A tryptophan sits among phenylalanines and methionines on a helical face of the target, an outer membrane autotransporter barrel domain protein from an unclassified Sphingopyxis. A 65-residue minibinder meets this face mainly with its first and third helices. All structures and binding outcomes here are computed predictions, and none comes from an experiment.

Target sequence, possibly one domain of the protein: MDRLDQIIELQSRFGALKQRAHDYRSNLGQQPEDQGLQLLDTVETVSRDQLDTLEKLKAQIIAGNSFLARFTLWMSNRNAAAMERLMNKAEEDVS

Starting binder: SELIREVIEAASKAKKAKESGDLEKAKEALSEAKEKAKELEKEGEDVSEQIVIQQIEAQDRIFKF

Backbone model:
Amino acid sequence: MDRLDQIIELQSRFGALKQRAHDYRSNLGQQPEDQGLQLLDTVETVSRDQLDTLEKLKAQIIAGNSFLARFTLWMSNRNAAAMERLMNKAEEDVS
Amino acid sequence: SELIREVIEAASKAKKAKESGDLEKAKEALSEAKEKAKELEKEGEDVSEQIVIQQIEAQDRIFKF
Repeated sequence: MDRLDQIIELQSRFGALKQRAHDYRSNLGQQPEDQGLQLLDTVETVSRDQLDTLEKLKAQIIAGNSFLARFTLWMSNRNAAAMERLMNKAEEDVS
Repeated sequence: SELIREVIEAASKAKKAKESGDLEKAKEALSEAKEKAKELEKEGEDVSEQIVIQQIEAQDRIFKF
């Protein structure tokens, strides 16, 4: 899978995470605890900022900055997985 | 630049340490990455520097979870 395809896939993952966190907050029947608010805020904020980071990375790949691209894709993949785990945990605790 | 490389190295070390459970090493490496990222901000705002800074900020936000 080439690096542009990896960026598009990661942007899809972070877009879904951003929406998932937003929808989860909207559907709560009661005010979440402070820790739950921090979790949802983290997922939404990180996902939004990662979408922007990945958009910037597209130009860097075209410019041939392979070292930065490798690091950024590696880190963003770990960040997406971490955010997905947080959302899975949050949804488990409510159900 | 050499500063970008240094930030990337510290951030990578912090992430690997966190995932392996070495929270003290992870915290120290993340602190180093944050300090170097502040130096990077002073040098300018080209896109490669912005990407690295944004990744450090994300890593910092995630760290407590």

Each step alters the working design, the best binder so far.

## Step 1: Position 51

Q: What happens on changing the binder's isoleucine 51 to asparagine?

A: The design ranks far worse. Isoleucine, on the third helix, nestles against target Lys56, Leu57, Leu68 and Thr72. Asparagine instead touches target Thr53 and hydrogen-bonds to Gln60, apparently a poor trade for hydrophobic packing.

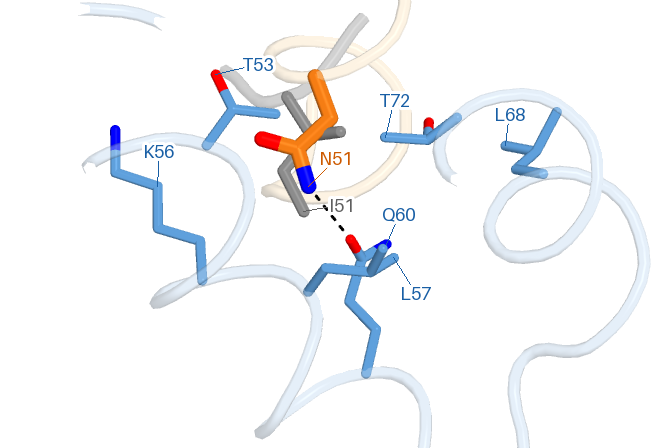
Isoleucine 51 (gray) to asparagine (orange), with target residues including Leu57, Gln60 and Leu68 in blue. The close-ups each come from a single predicted structure, whose polar contacts are dashed; the description keeps to bonds found in a majority of the models.

## Step 2: Position 12

Q: How does serine 12 to proline fare?

A: It underperforms in silico. Proline packs against target Phe71 and Trp74, which serine only grazes, but it may strain the binder's first helix.

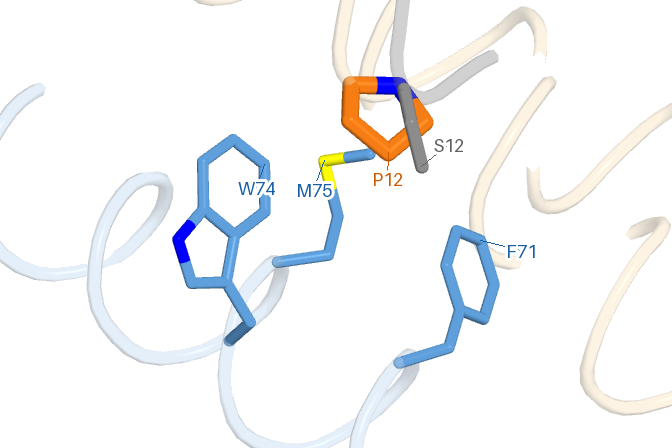
Serine 12 to proline, beside target Phe71, Trp74 and Met75.

## Step 3: Positions 61 and 65

Q: What about arginine 61 to tyrosine with phenylalanine 65 to arginine?

A: This is a far poorer predicted binder, with no reliable placement on the target. The binder's terminal Phe65 normally lies against target Gln38, Leu39, Thr42 and Leu86, and its Arg61 against target Thr45 and Val46. A charge probably suits those leucines badly, though either substitution could be responsible.

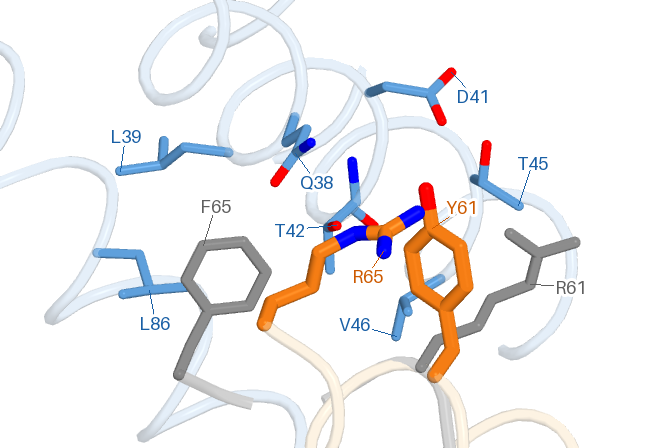
Arginine 61 to tyrosine and phenylalanine 65 to arginine, overlaid on the earlier pose near target Leu39, Val46 and Leu86.

## Step 4: Positions 50 and 51

Q: What comes of changing the binder's glutamine 50 to arginine and isoleucine 51 to glutamate?

A: The pair ranks far worse, and its docking is uncertain. Both original residues touch target Lys56. Arginine might repel that lysine, while glutamate would bring charge into a hydrophobic patch.

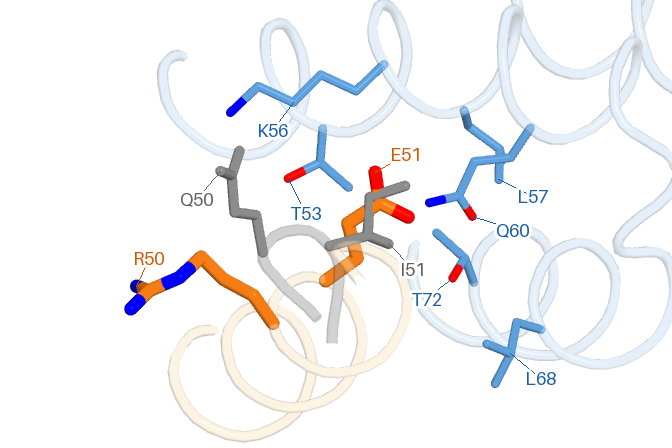
Glutamine 50 to arginine and isoleucine 51 to glutamate, near target Lys56, Leu57 and Leu68.

## Step 5: Positions 15 and 61

Q: How do lysine 15 to phenylalanine and arginine 61 to glutamine compare?

A: They rank about level with the working design and are not kept. Phenylalanine preserves lysine's packing against target Trp74, Met75 and Arg78 but loses the hydrogen bond to Asn79. Glutamine holds on to target Val46 and lets go of Thr45.

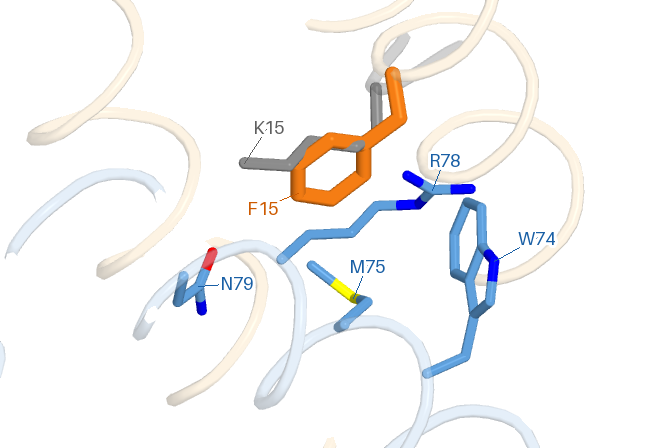
Lysine 15 to phenylalanine, with target Trp74, Met75, Arg78 and Asn79.

## Step 6: A ring at position 51

Q: What does isoleucine 51 to phenylalanine do?

A: It is computed to be strongly unfavorable. The ring reaches target Thr53 and Gln60 but loses Leu68, and the binder's first helix gives up contacts with target Phe67, Met75 and Asn79. Shape seems to matter here as well as hydrophobicity.

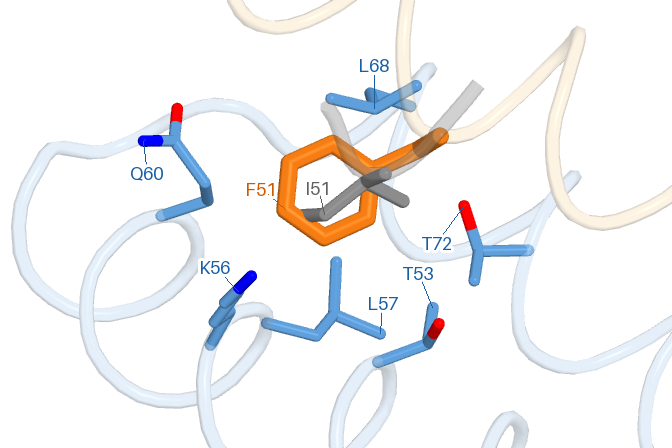
Isoleucine 51 to phenylalanine, among target Thr53, Leu57, Gln60 and Leu68.

## Step 7: Positions 12 and 55

Q: What follows from serine 12 to alanine plus glutamine 55 to methionine?

A: The variant underperforms badly in silico and finds no dependable pose. Binder Gln55 hydrogen-bonds to target Gln50, Ser76 and the backbone of Thr72. Methionine is similar in length but cannot reproduce those bonds, a plausible cause that this pair does not isolate.

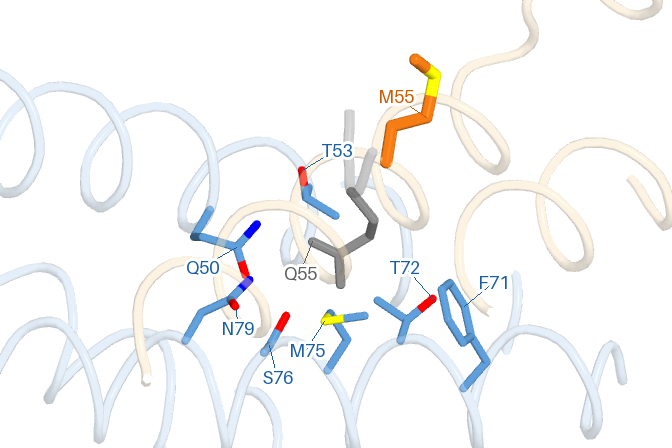
Glutamine 55 to methionine, overlaid on the earlier pose near target Gln50, Thr72 and Ser76.

## Step 8: Positions 54 and 55

Q: And glutamine 54 to leucine with glutamine 55 to valine?

A: The result is a much poorer predicted binder, with no trustworthy interface. Binder Gln54 normally hydrogen-bonds to target Asp52, Thr53 and Lys56, so these substitutions remove neighboring amides that both have polar partners.

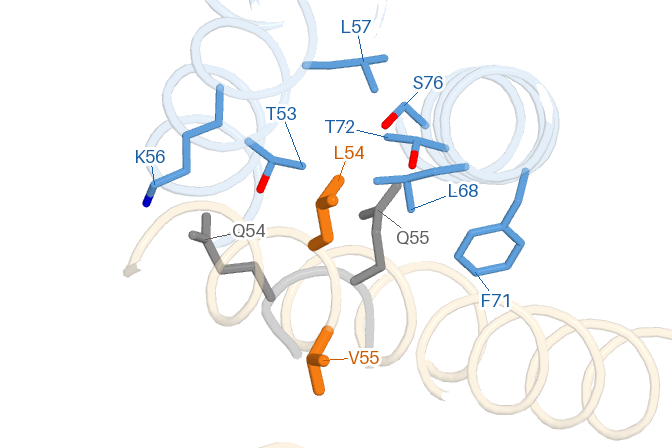
Glutamine 54 to leucine and glutamine 55 to valine, overlaid on the earlier pose near target Thr53, Lys56 and Ser76.

## Step 9: Positions 18 and 55

Q: How does lysine 18 to leucine combine with glutamine 55 to methionine?

A: It ranks far worse, again without a reliable pose. Binder Lys18 has no consistent target contact, so suspicion falls on the methionine shared with step 7.

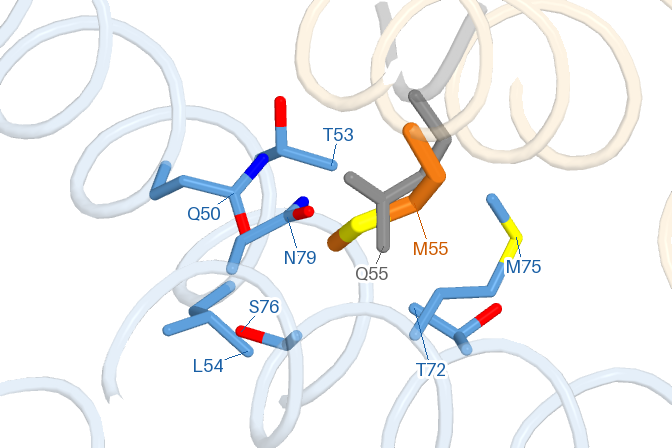
Glutamine 55 to methionine, with target Gln50, Met75 and Ser76.

## Step 10: Positions 8 and 55

Q: What is the effect of isoleucine 8 to tyrosine and glutamine 55 to glutamate?

A: Together they are computed to be highly unfavorable, leaving the binding geometry unclear. Binder Ile8 rests against target Phe67 and Phe71, where tyrosine may be too bulky. Glutamate keeps glutamine's shape but swaps a hydrogen-bond donor for a negative charge.

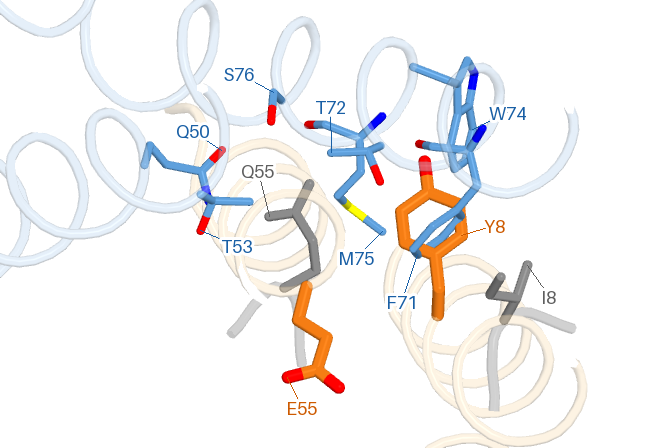
Isoleucine 8 to tyrosine and glutamine 55 to glutamate, overlaid on the earlier pose near target Phe71, Thr72 and Ser76.

## Step 11: Positions 51 and 54

Q: Where do isoleucine 51 to valine and glutamine 54 to leucine land?

A: They rank far worse, and the complex is uncertain. Valine offers less surface to the target's leucines, and leucine cannot make binder Gln54's hydrogen bonds. Either loss could matter.

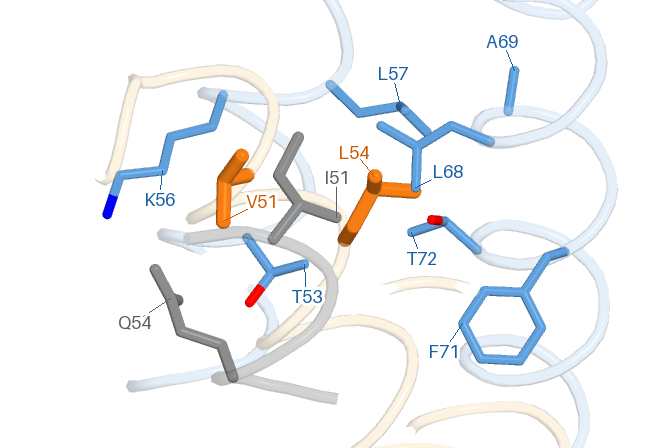
Isoleucine 51 to valine and glutamine 54 to leucine, overlaid on the earlier pose near target Thr53, Leu57 and Leu68.

## Step 12: Position 5

Q: What about arginine 5 to phenylalanine?

A: It outperforms the working design in silico and is carried forward. Both side chains reach from the first helix to target Phe67. An aromatic ring is probably a more natural partner for it than a flexible, charged arginine.

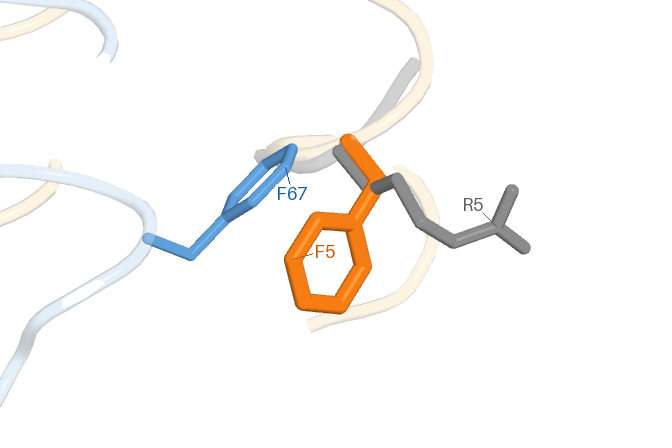
Arginine 5 to phenylalanine, beside target Phe67.

## Step 13: Positions 48 and 55

Q: How do serine 48 to alanine and glutamine 55 to glutamate fare?

A: They make a far poorer predicted binder. Alanine, like serine, only skims the target. Glutamate still bonds to target Gln50 and Ser76 and adds Asn79, but loses the Thr72 backbone bond, probably because that requires a donor. Binder Lys15 and Lys64 also lose hydrogen bonds, to target Asn79 and Gln38 respectively.

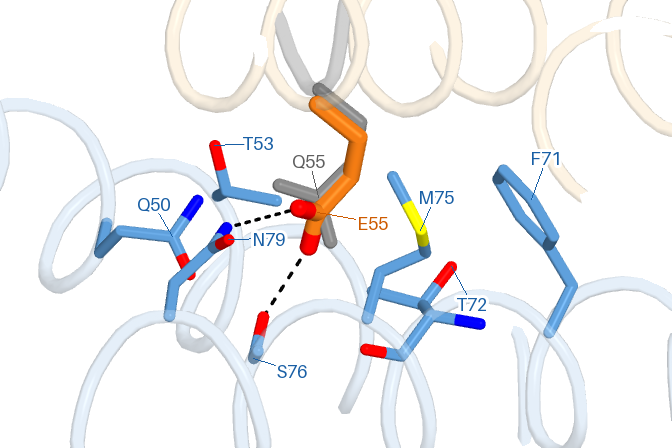
Glutamine 55 to glutamate, with target Gln50, Thr72, Ser76 and Asn79.

## Step 14: Positions 8 and 48

Q: What happens with isoleucine 8 to tryptophan and serine 48 to tryptophan?

A: The design underperforms heavily in silico, with no convincing placement. Binder Ile8 already meets the target's phenylalanines, and binder Ser48 lies near target Gln60, Asn65 and Leu68. One or both spots may lack room for so large a ring.

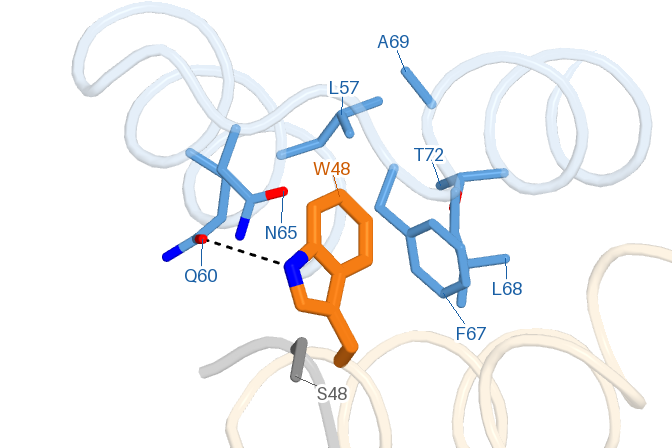
Serine 48 to tryptophan, near target Gln60, Asn65 and Leu68.

## Step 15: Positions 12 and 48

Q: What comes of serine 12 to threonine with serine 48 to proline?

A: The pair ranks better and joins the working design. Where the serines made glancing contact, threonine packs against target Trp74 and proline against target Gln60 and Leu68. Binder Gln50 also gains a hydrogen bond to target Lys56. Modest extra bulk may fill gaps, though the credit cannot be divided. Proline is usually easier to accommodate near a helix's start, as here, than midway along, as in step 2.

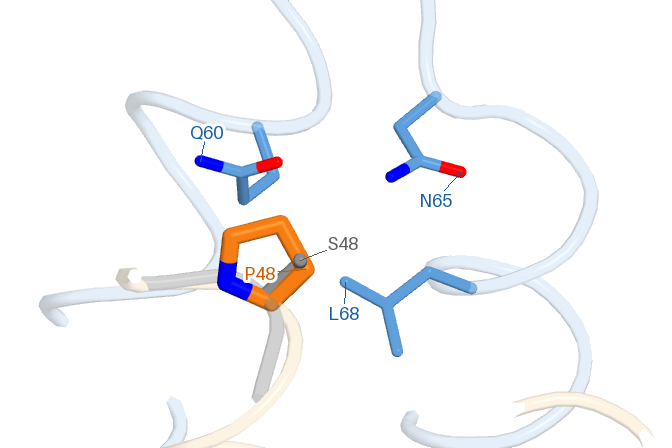
Serine 48 to proline, with target Gln60, Asn65 and Leu68.

## Step 16: Positions 8 and 47

Q: What do isoleucine 8 to threonine and valine 47 to alanine do?

A: The variant ranks about the same, so the working design stands. Threonine retains contact with target Phe67 and Phe71. Alanine loses target Lys56 and only brushes Gln60, while the binder's Pro48 leaves target Leu68 and its Gln50 loses the new hydrogen bond. The contacts do not explain why this costs so little.

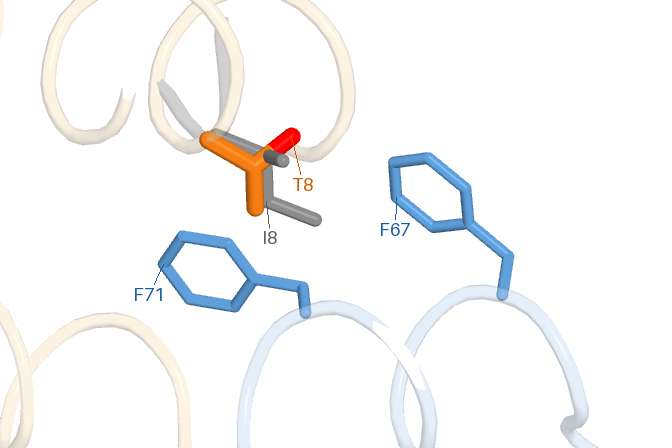
Isoleucine 8 to threonine, beside target Phe67 and Phe71.

## What this target wants

The best design, from step 15, carries arginine 5 to phenylalanine, serine 12 to threonine and serine 48 to proline. It is a far better predicted binder than the start, with a confidently modelled interface.

Final binder: SELIFEVIEAATKAKKAKESGDLEKAKEALSEAKEKAKELEKEGEDVPEQIVIQQIEAQDRIFKF

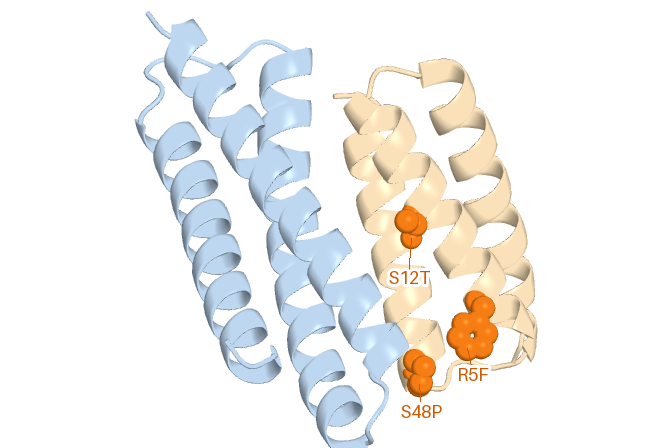
The final complex, with the target pale blue, the binder pale orange and side chains that differ from the start as orange spheres.

The predictions favor a third helix built around binder Ile51, Gln54 and Gln55. Isoleucine suits target Leu57 and Leu68, where both asparagine and phenylalanine rank far worse. The glutamines offer neutral amides to the target's polar groups, and every variant replacing either ranks far worse, although each also carries another substitution.

Around this core, the predictions favor an aromatic ring at binder position 5 against target Phe67, and compact threonine and proline together at 12 and 48. Binder positions 8, 15, 47 and 61 tolerate some change, while Phe65 appears worth keeping against target Leu39 and Leu86. The computed results argue against proline at 12 and, less directly, against large rings at 8 or 48 and charge at 51, 55 or 65.